The binder covers a patch of short helices and loops on an HTH merR-type domain-containing protein from Alphaproteobacteria. This surface mixes positively charged side chains, mostly arginines, with a few nonpolar ones.

Target sequence: MSQLSIGALAKATDVKVTTIRFYEQIGLLPQPSRAANDRRIYDERTLSRLAFIKHARQLGFAVDAIRTLLQLSDDPEQPCEQANILAAEQLAAVDSKIARLQALRGELQRVVSAACQGRVSDCRVIEVLSDHRHCGGEHDAPAPLAS

The starting design is a 67-residue minibinder: MSKKELLEAAIKVADANGLSEEMAQILLIAAEDYLDGEPDSVELEADMRDDGVDPKEFIRQLKEELQ

Predicted starting complex, target first:
Amino acid sequence: MSQLSIGALAKATDVKVTTIRFYEQIGLLPQPSRAANDRRIYDERTLSRLAFIKHARQLGFAVDAIRTLLQLSDDPEQPCEQANILAAEQLAAVDSKIARLQALRGELQRVVSAACQGRVSDCRVIEVLSDHRHCGGEHDAPAPLAS
Amino acid sequence: MSKKELLEAAIKVADANGLSEEMAQILLIAAEDYLDGEPDSVELEADMRDDGVDPKEFIRQLKEELQ
């Protein structure tokens, strides 16, 4: 009735089966019940919980933050102060990423603006990409956007 | 073989294939389910292949790393 296979749960949430299994192993999702044929079965509560996890991952929350958010969601009478702190920390991280991307955008604008029409030997874009001296071990790589 | 050693090997295999450390953890769990003959392994294999990972090849590389 409201029992879903792992494949049906994956389709309903647009989350891969491999990812669902990962969330079960790290404790973000409960271990599922098993049907008579030993296949995993899931209910609407797990579907809602997975959708919550997916949304939080899309916003860039780390697994540990999501664990705390789920614990808070499980007790709705608690004050939401800790959830607000976690959200504010994530906003600051996003603002920092925006600043780094804006700096990158500015650098690319200068490269494009200085680009020479004509031969590749005079092309500023090729020159910049060919020169690895701007990316030394002392510079941190940009953090990837959360998927 | 300890779980730590197994995870470290999975991370090396994933890195050699341009995959993240989180993907290494996901793939290790999927590979263990695949080897254990879990009833849902067909769905797991399909998702691994969608990520460009052949389960048998991943397991083969993992075994080489553990030697």

The binder's second helix lies across the target's Thr18, Arg21 and Phe22. The following loop and third helix meet the target's Ile6, Lys16, Val17, Arg34, Arg39 and Arg40. None of these binders has been made or assayed, so all structures and outcomes are computed.

## Variant 1: position 49

What does R49E, a charge reversal in the binder's third helix, do?

Prediction: It underperforms the starting design in silico. Arg49 has no steady target contact, yet with glutamate the model cannot place the binder confidently. The contacts leave this unexplained.

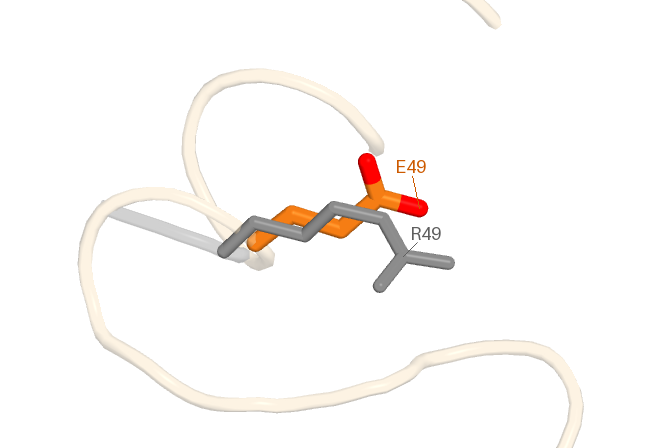
R49E, with no target residue near enough to draw; close-ups show the old side chain in gray, the new in orange and target residues in blue. These views use one predicted model apiece and draw its polar contacts as dashes; the text goes by what most predictions agree on, which may be fewer bonds.

## Variant 2: position 25

How does Q25H fare in the binder's second helix?

Prediction: The variant outperforms the starting design in silico and becomes the running best. Glutamine and histidine both rest against the target's Phe22. Histidine's flat ring may suit that aromatic neighbor better.

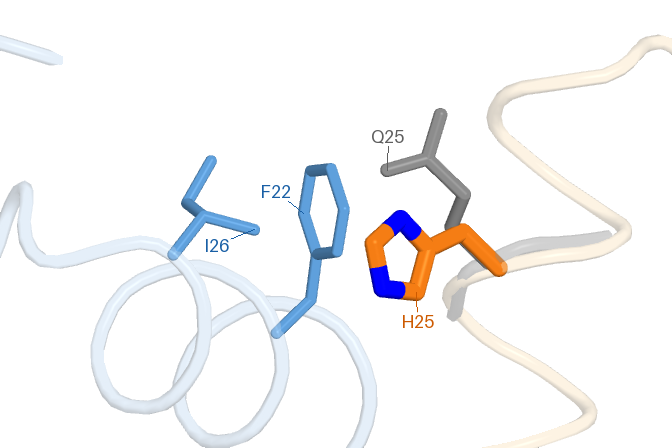
Q25H beside the target's Phe22 and Ile26, with the old binder overlaid on the new pose.

## Variant 3: position 48

What happens with M48L in the third helix?

Prediction: In silico, it falls far below the running best. Met48 only grazes the target's Thr18, whereas leucine packs against it. Binder Asp40 gains packing too, but binder Glu22 loses its salt bridge to target Arg57, and binder Leu44 and Asp47 lose contact with target Arg21 and Lys16, respectively. Branched leucine may shift how the binder sits.

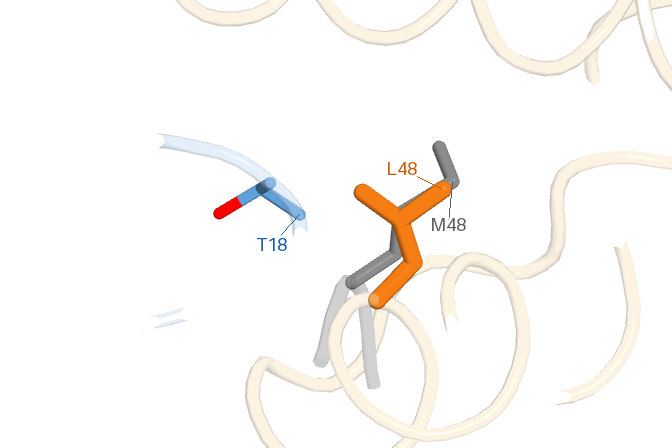
M48L next to the target's Thr18.

## Variant 4: position 17

Does N17S, in the first helix, matter?

Prediction: It outperforms the running best in silico and is carried forward alongside Q25H. Neither asparagine nor serine touches the target steadily, so the contacts offer no reason for the gain.

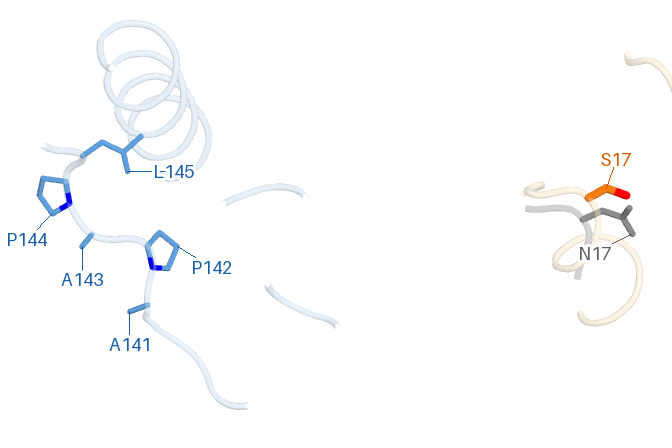
N17S with the target's Ala141 through Leu145.

## Variant 5: position 43

What comes of placing a ring in the third helix with E43F?

Prediction: This change underperforms in silico. Glu43 packs against the target's Val17 and forms a salt bridge with its Arg39. Phenylalanine keeps Val17 and adds the target's Ile6 and Gly7, but cannot pair with arginine. The added packing apparently fails to repay the lost bridge.

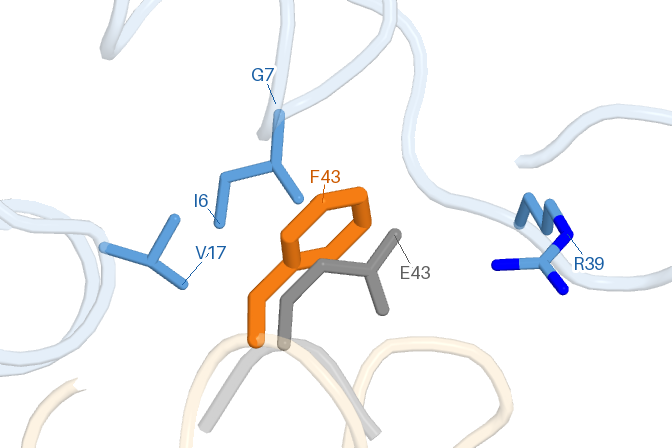
E43F among the target's Ile6, Gly7, Val17 and Arg39.

## Variant 6: position 22

How does the second helix take E22Y?

Prediction: The variant underperforms by a wide margin in silico. Binder Glu22 lies against target Phe22 and pairs with target Arg57; with tyrosine, no reliable binding arrangement emerges. Lost charge and added bulk could both contribute.

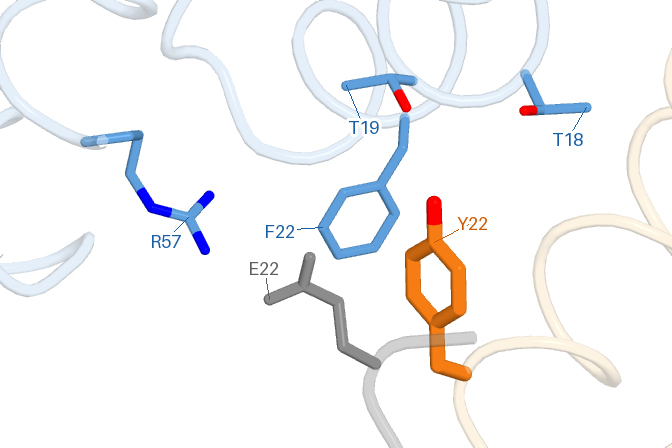
E22Y near the target's Thr18, Thr19, Phe22 and Arg57.

## Variant 7: position 26

What does I26M, one nonpolar residue for another in the second helix, do?

Prediction: In silico it underperforms badly. Binder Ile26 packs against the target's Thr18 and Phe22, and methionine trades Thr18 for Thr19. Elsewhere, binder Asp33 gains a salt bridge to target Arg40, while binder Glu38 nears the like-charged target Asp38. Compact isoleucine may fit this spot better than a long, flexible chain.

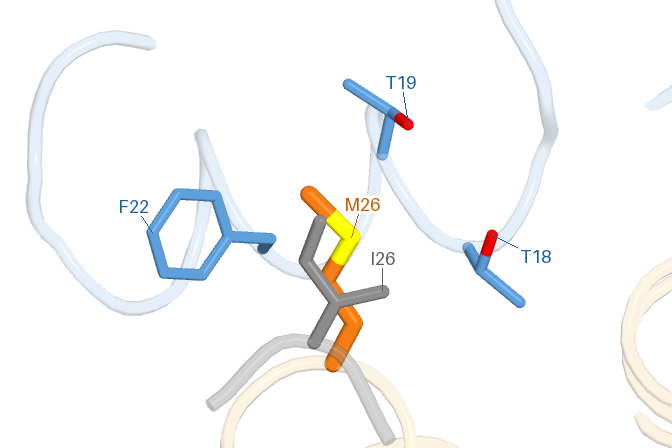
I26M with the target's Thr18, Thr19 and Phe22.

## Variant 8: position 43

What if E43D keeps the charge but shortens the side chain?

Prediction: The shorter acid underperforms in silico. Aspartate still touches the target's Val17 but loses the bridge to its Arg39, and binder Leu44 slips off target Arg21. Both replacements here give up that bridge, suggesting that it takes reach as well as charge.

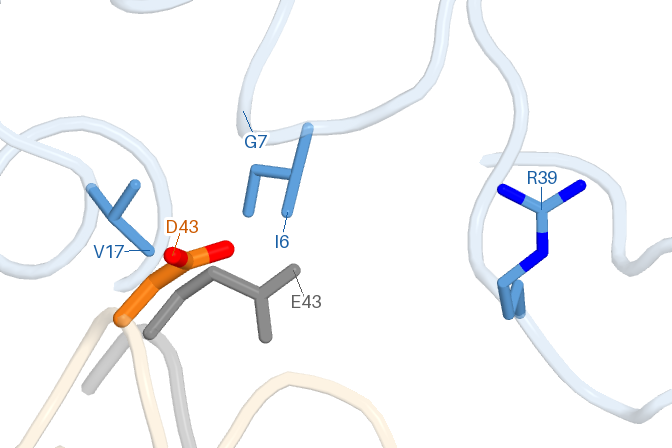
E43D with the target's Ile6, Gly7, Val17 and Arg39.

## Variant 9: position 44

How does L44F, a larger nonpolar residue in the third helix, fare?

Prediction: It heavily underperforms the running best in silico. Leu44 touches the target's Val17, Thr18 and Arg21, while phenylalanine keeps only Val17 and Arg21. The rigid ring may be too bulky to settle against Thr18.

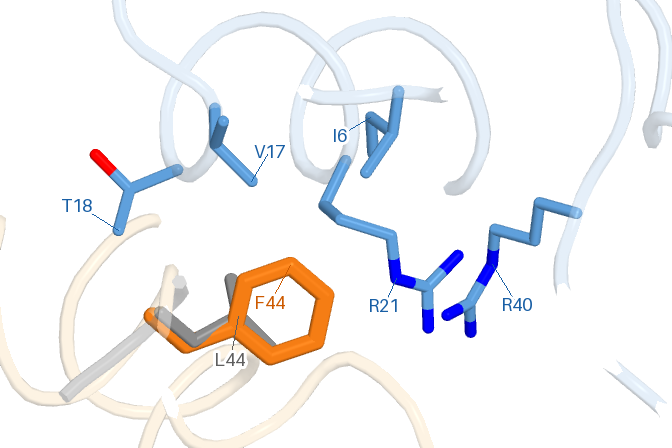
L44F amid the target's Ile6, Val17, Thr18, Arg21 and Arg40.

## Variant 10: position 38

What follows from E38W, in the loop before the third helix?

Prediction: The result is severe underperformance in silico. Binder Glu38 forms salt bridges with the target's Arg34 and Arg40. Large, neutral tryptophan can form neither, which probably explains why the binder's placement becomes uncertain.

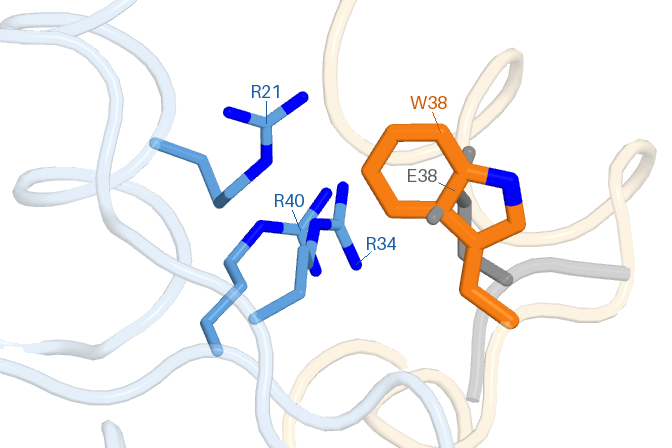
E38W near the target's Arg21, Arg34 and Arg40.

## Variant 11: position 29

What is the effect of I29Y in the second helix?

Prediction: Tyrosine greatly underperforms isoleucine in silico. Ile29 nestles against the target's Arg21, Phe22 and Gln25. Tyrosine loses Arg21, and binder Asp47 loses a hydrogen bond to the backbone of target Thr18. The larger side chain may nudge the binder out of place.

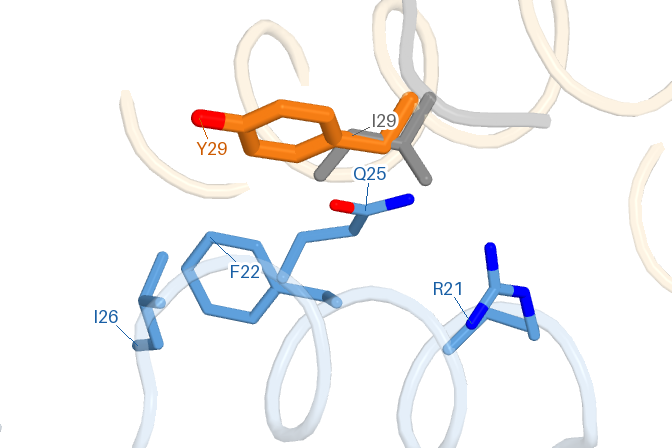
I29Y beside the target's Arg21, Phe22, Gln25 and Ile26.

## Variant 12: position 44

What about L44T, which is smaller and polar?

Prediction: In silico, this variant underperforms. Of leucine's three target partners, threonine keeps Thr18 and loses Val17 and Arg21. It may be too short to fill the space and seems to offer nothing in exchange.

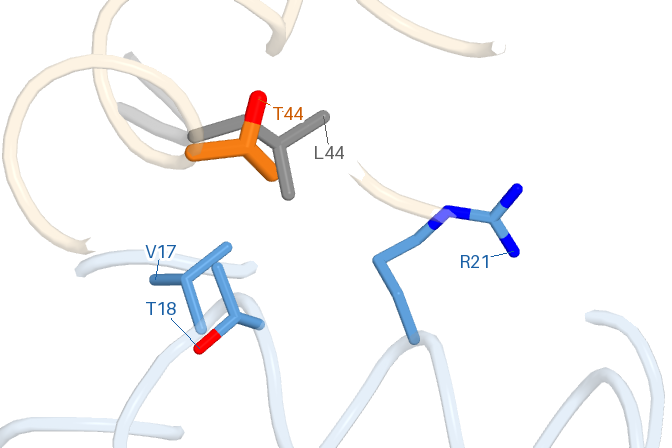
L44T with the target's Val17, Thr18 and Arg21.

## Variant 13: position 27

How does L27K, which adds a positive charge to the second helix, turn out?

Prediction: It underperforms sharply in silico. Neither residue makes steady contact with the target, so the interface gives no explanation. Leucine may support the binder's own core, where lysine would fit poorly.

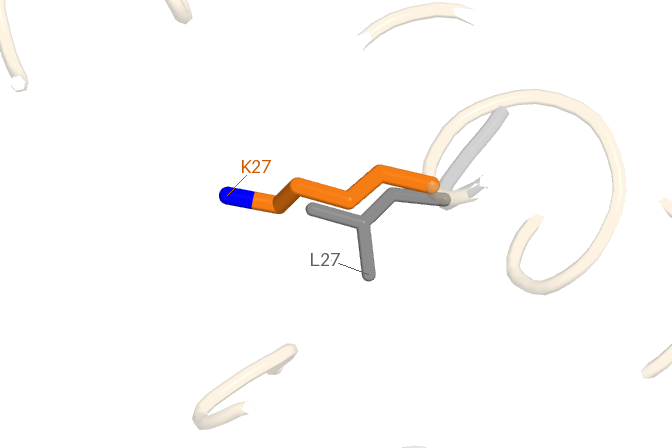
L27K, with no target residue close enough to show.

## Variant 14: position 44

What happens when L44E puts an acid here?

Prediction: Glutamate outperforms leucine in silico, joining Q25H and N17S in the running best. Like threonine, it keeps only the target's Thr18, and binder Glu38 moves close to the like-charged target Asp38. These contacts do not account for the gain. A long acidic side chain may suit the positive surroundings, although it forms no salt bridge in the model.

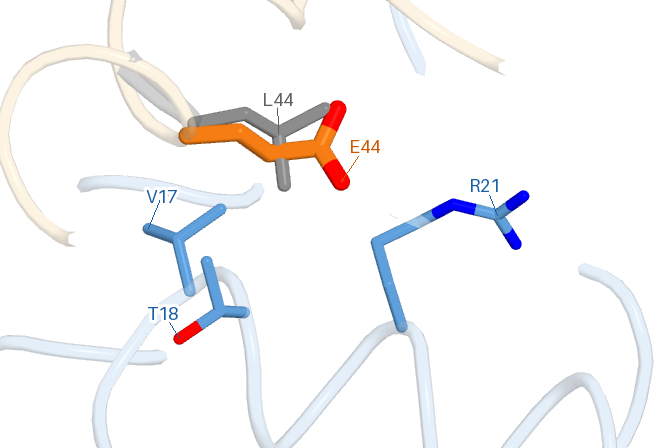
L44E with the target's Val17, Thr18 and Arg21.

## Variant 15: position 22

How does a small nonpolar residue do in E22V?

Prediction: It underperforms the new running best in silico. Valine preserves the packing against target Phe22 but gives up the salt bridge to target Arg57. Together with the tyrosine result, this suggests that the charge matters here.

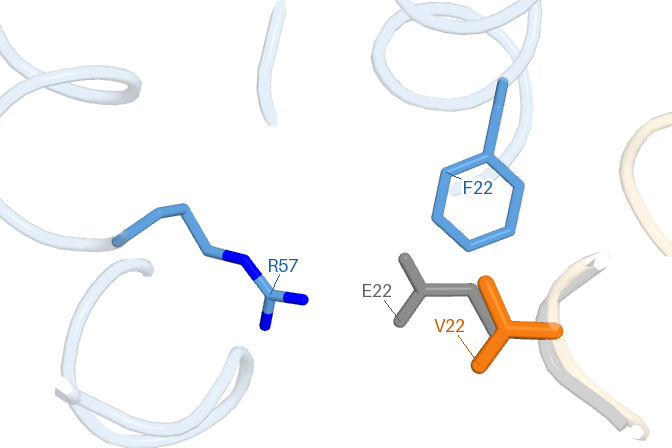
E22V beside the target's Phe22 and Arg57.

## Variant 16: position 44

What does trimming the acid by one carbon, E44D, do?

Prediction: Aspartate underperforms glutamate by far in silico. Glu44 rests on the target's Thr18, but with aspartate the model finds no convincing docking position. Negative charge alone appears insufficient; glutamate's length or its greater tendency to form a helix may count as well.

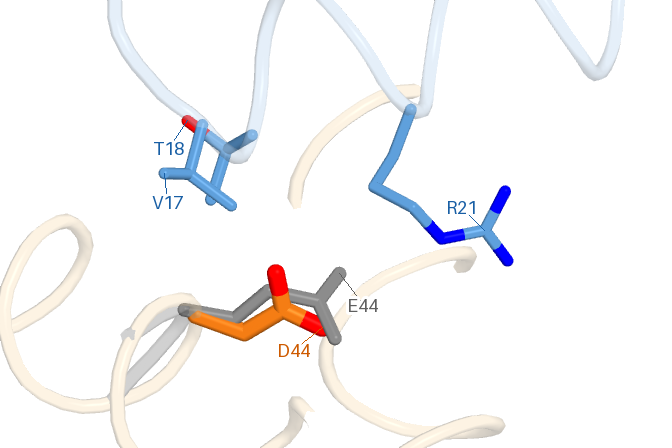
E44D near the target's Val17, Thr18 and Arg21.

## What this target wants

The best design overall carries N17S/Q25H/L44E. It far outperforms the starting design in silico, and its interface is predicted with confidence.

Final sequence: MSKKELLEAAIKVADASGLSEEMAHILLIAAEDYLDGEPDSVEEEADMRDDGVDPKEFIRQLKEELQ

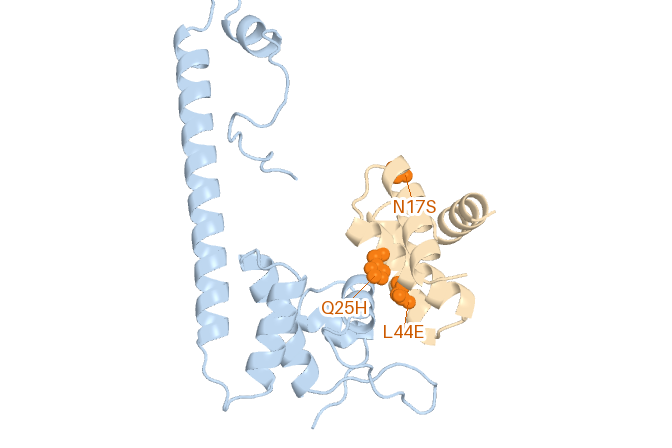
The whole final complex, with the target in pale blue, the binder in pale orange and the N17S/Q25H/L44E side chains as orange spheres.

The predictions favor acids that can reach the target's positive residues. Binder Glu22 pairs with target Arg57, Glu38 with target Arg34 and Arg40, and Glu43 with target Arg39. Binder Asp33, Asp40 and Asp51 also form salt bridges, and binder Asp47 hydrogen-bonds to the target backbone, though these positions were not varied.

Around the target's Phe22, the models prefer the binder's compact Ile26 and Ile29, with histidine at position 25. Binder position 44, against target Thr18, does best with glutamate. Away from steady target contact, serine is favored at binder position 17.

The predictions argue against large aromatics at binder positions 22, 29, 38, 43 and 44, and against shortening Glu43 or Glu44. They also favor keeping the binder's Leu27, Met48 and Arg49, even though these touch the target little or not at all.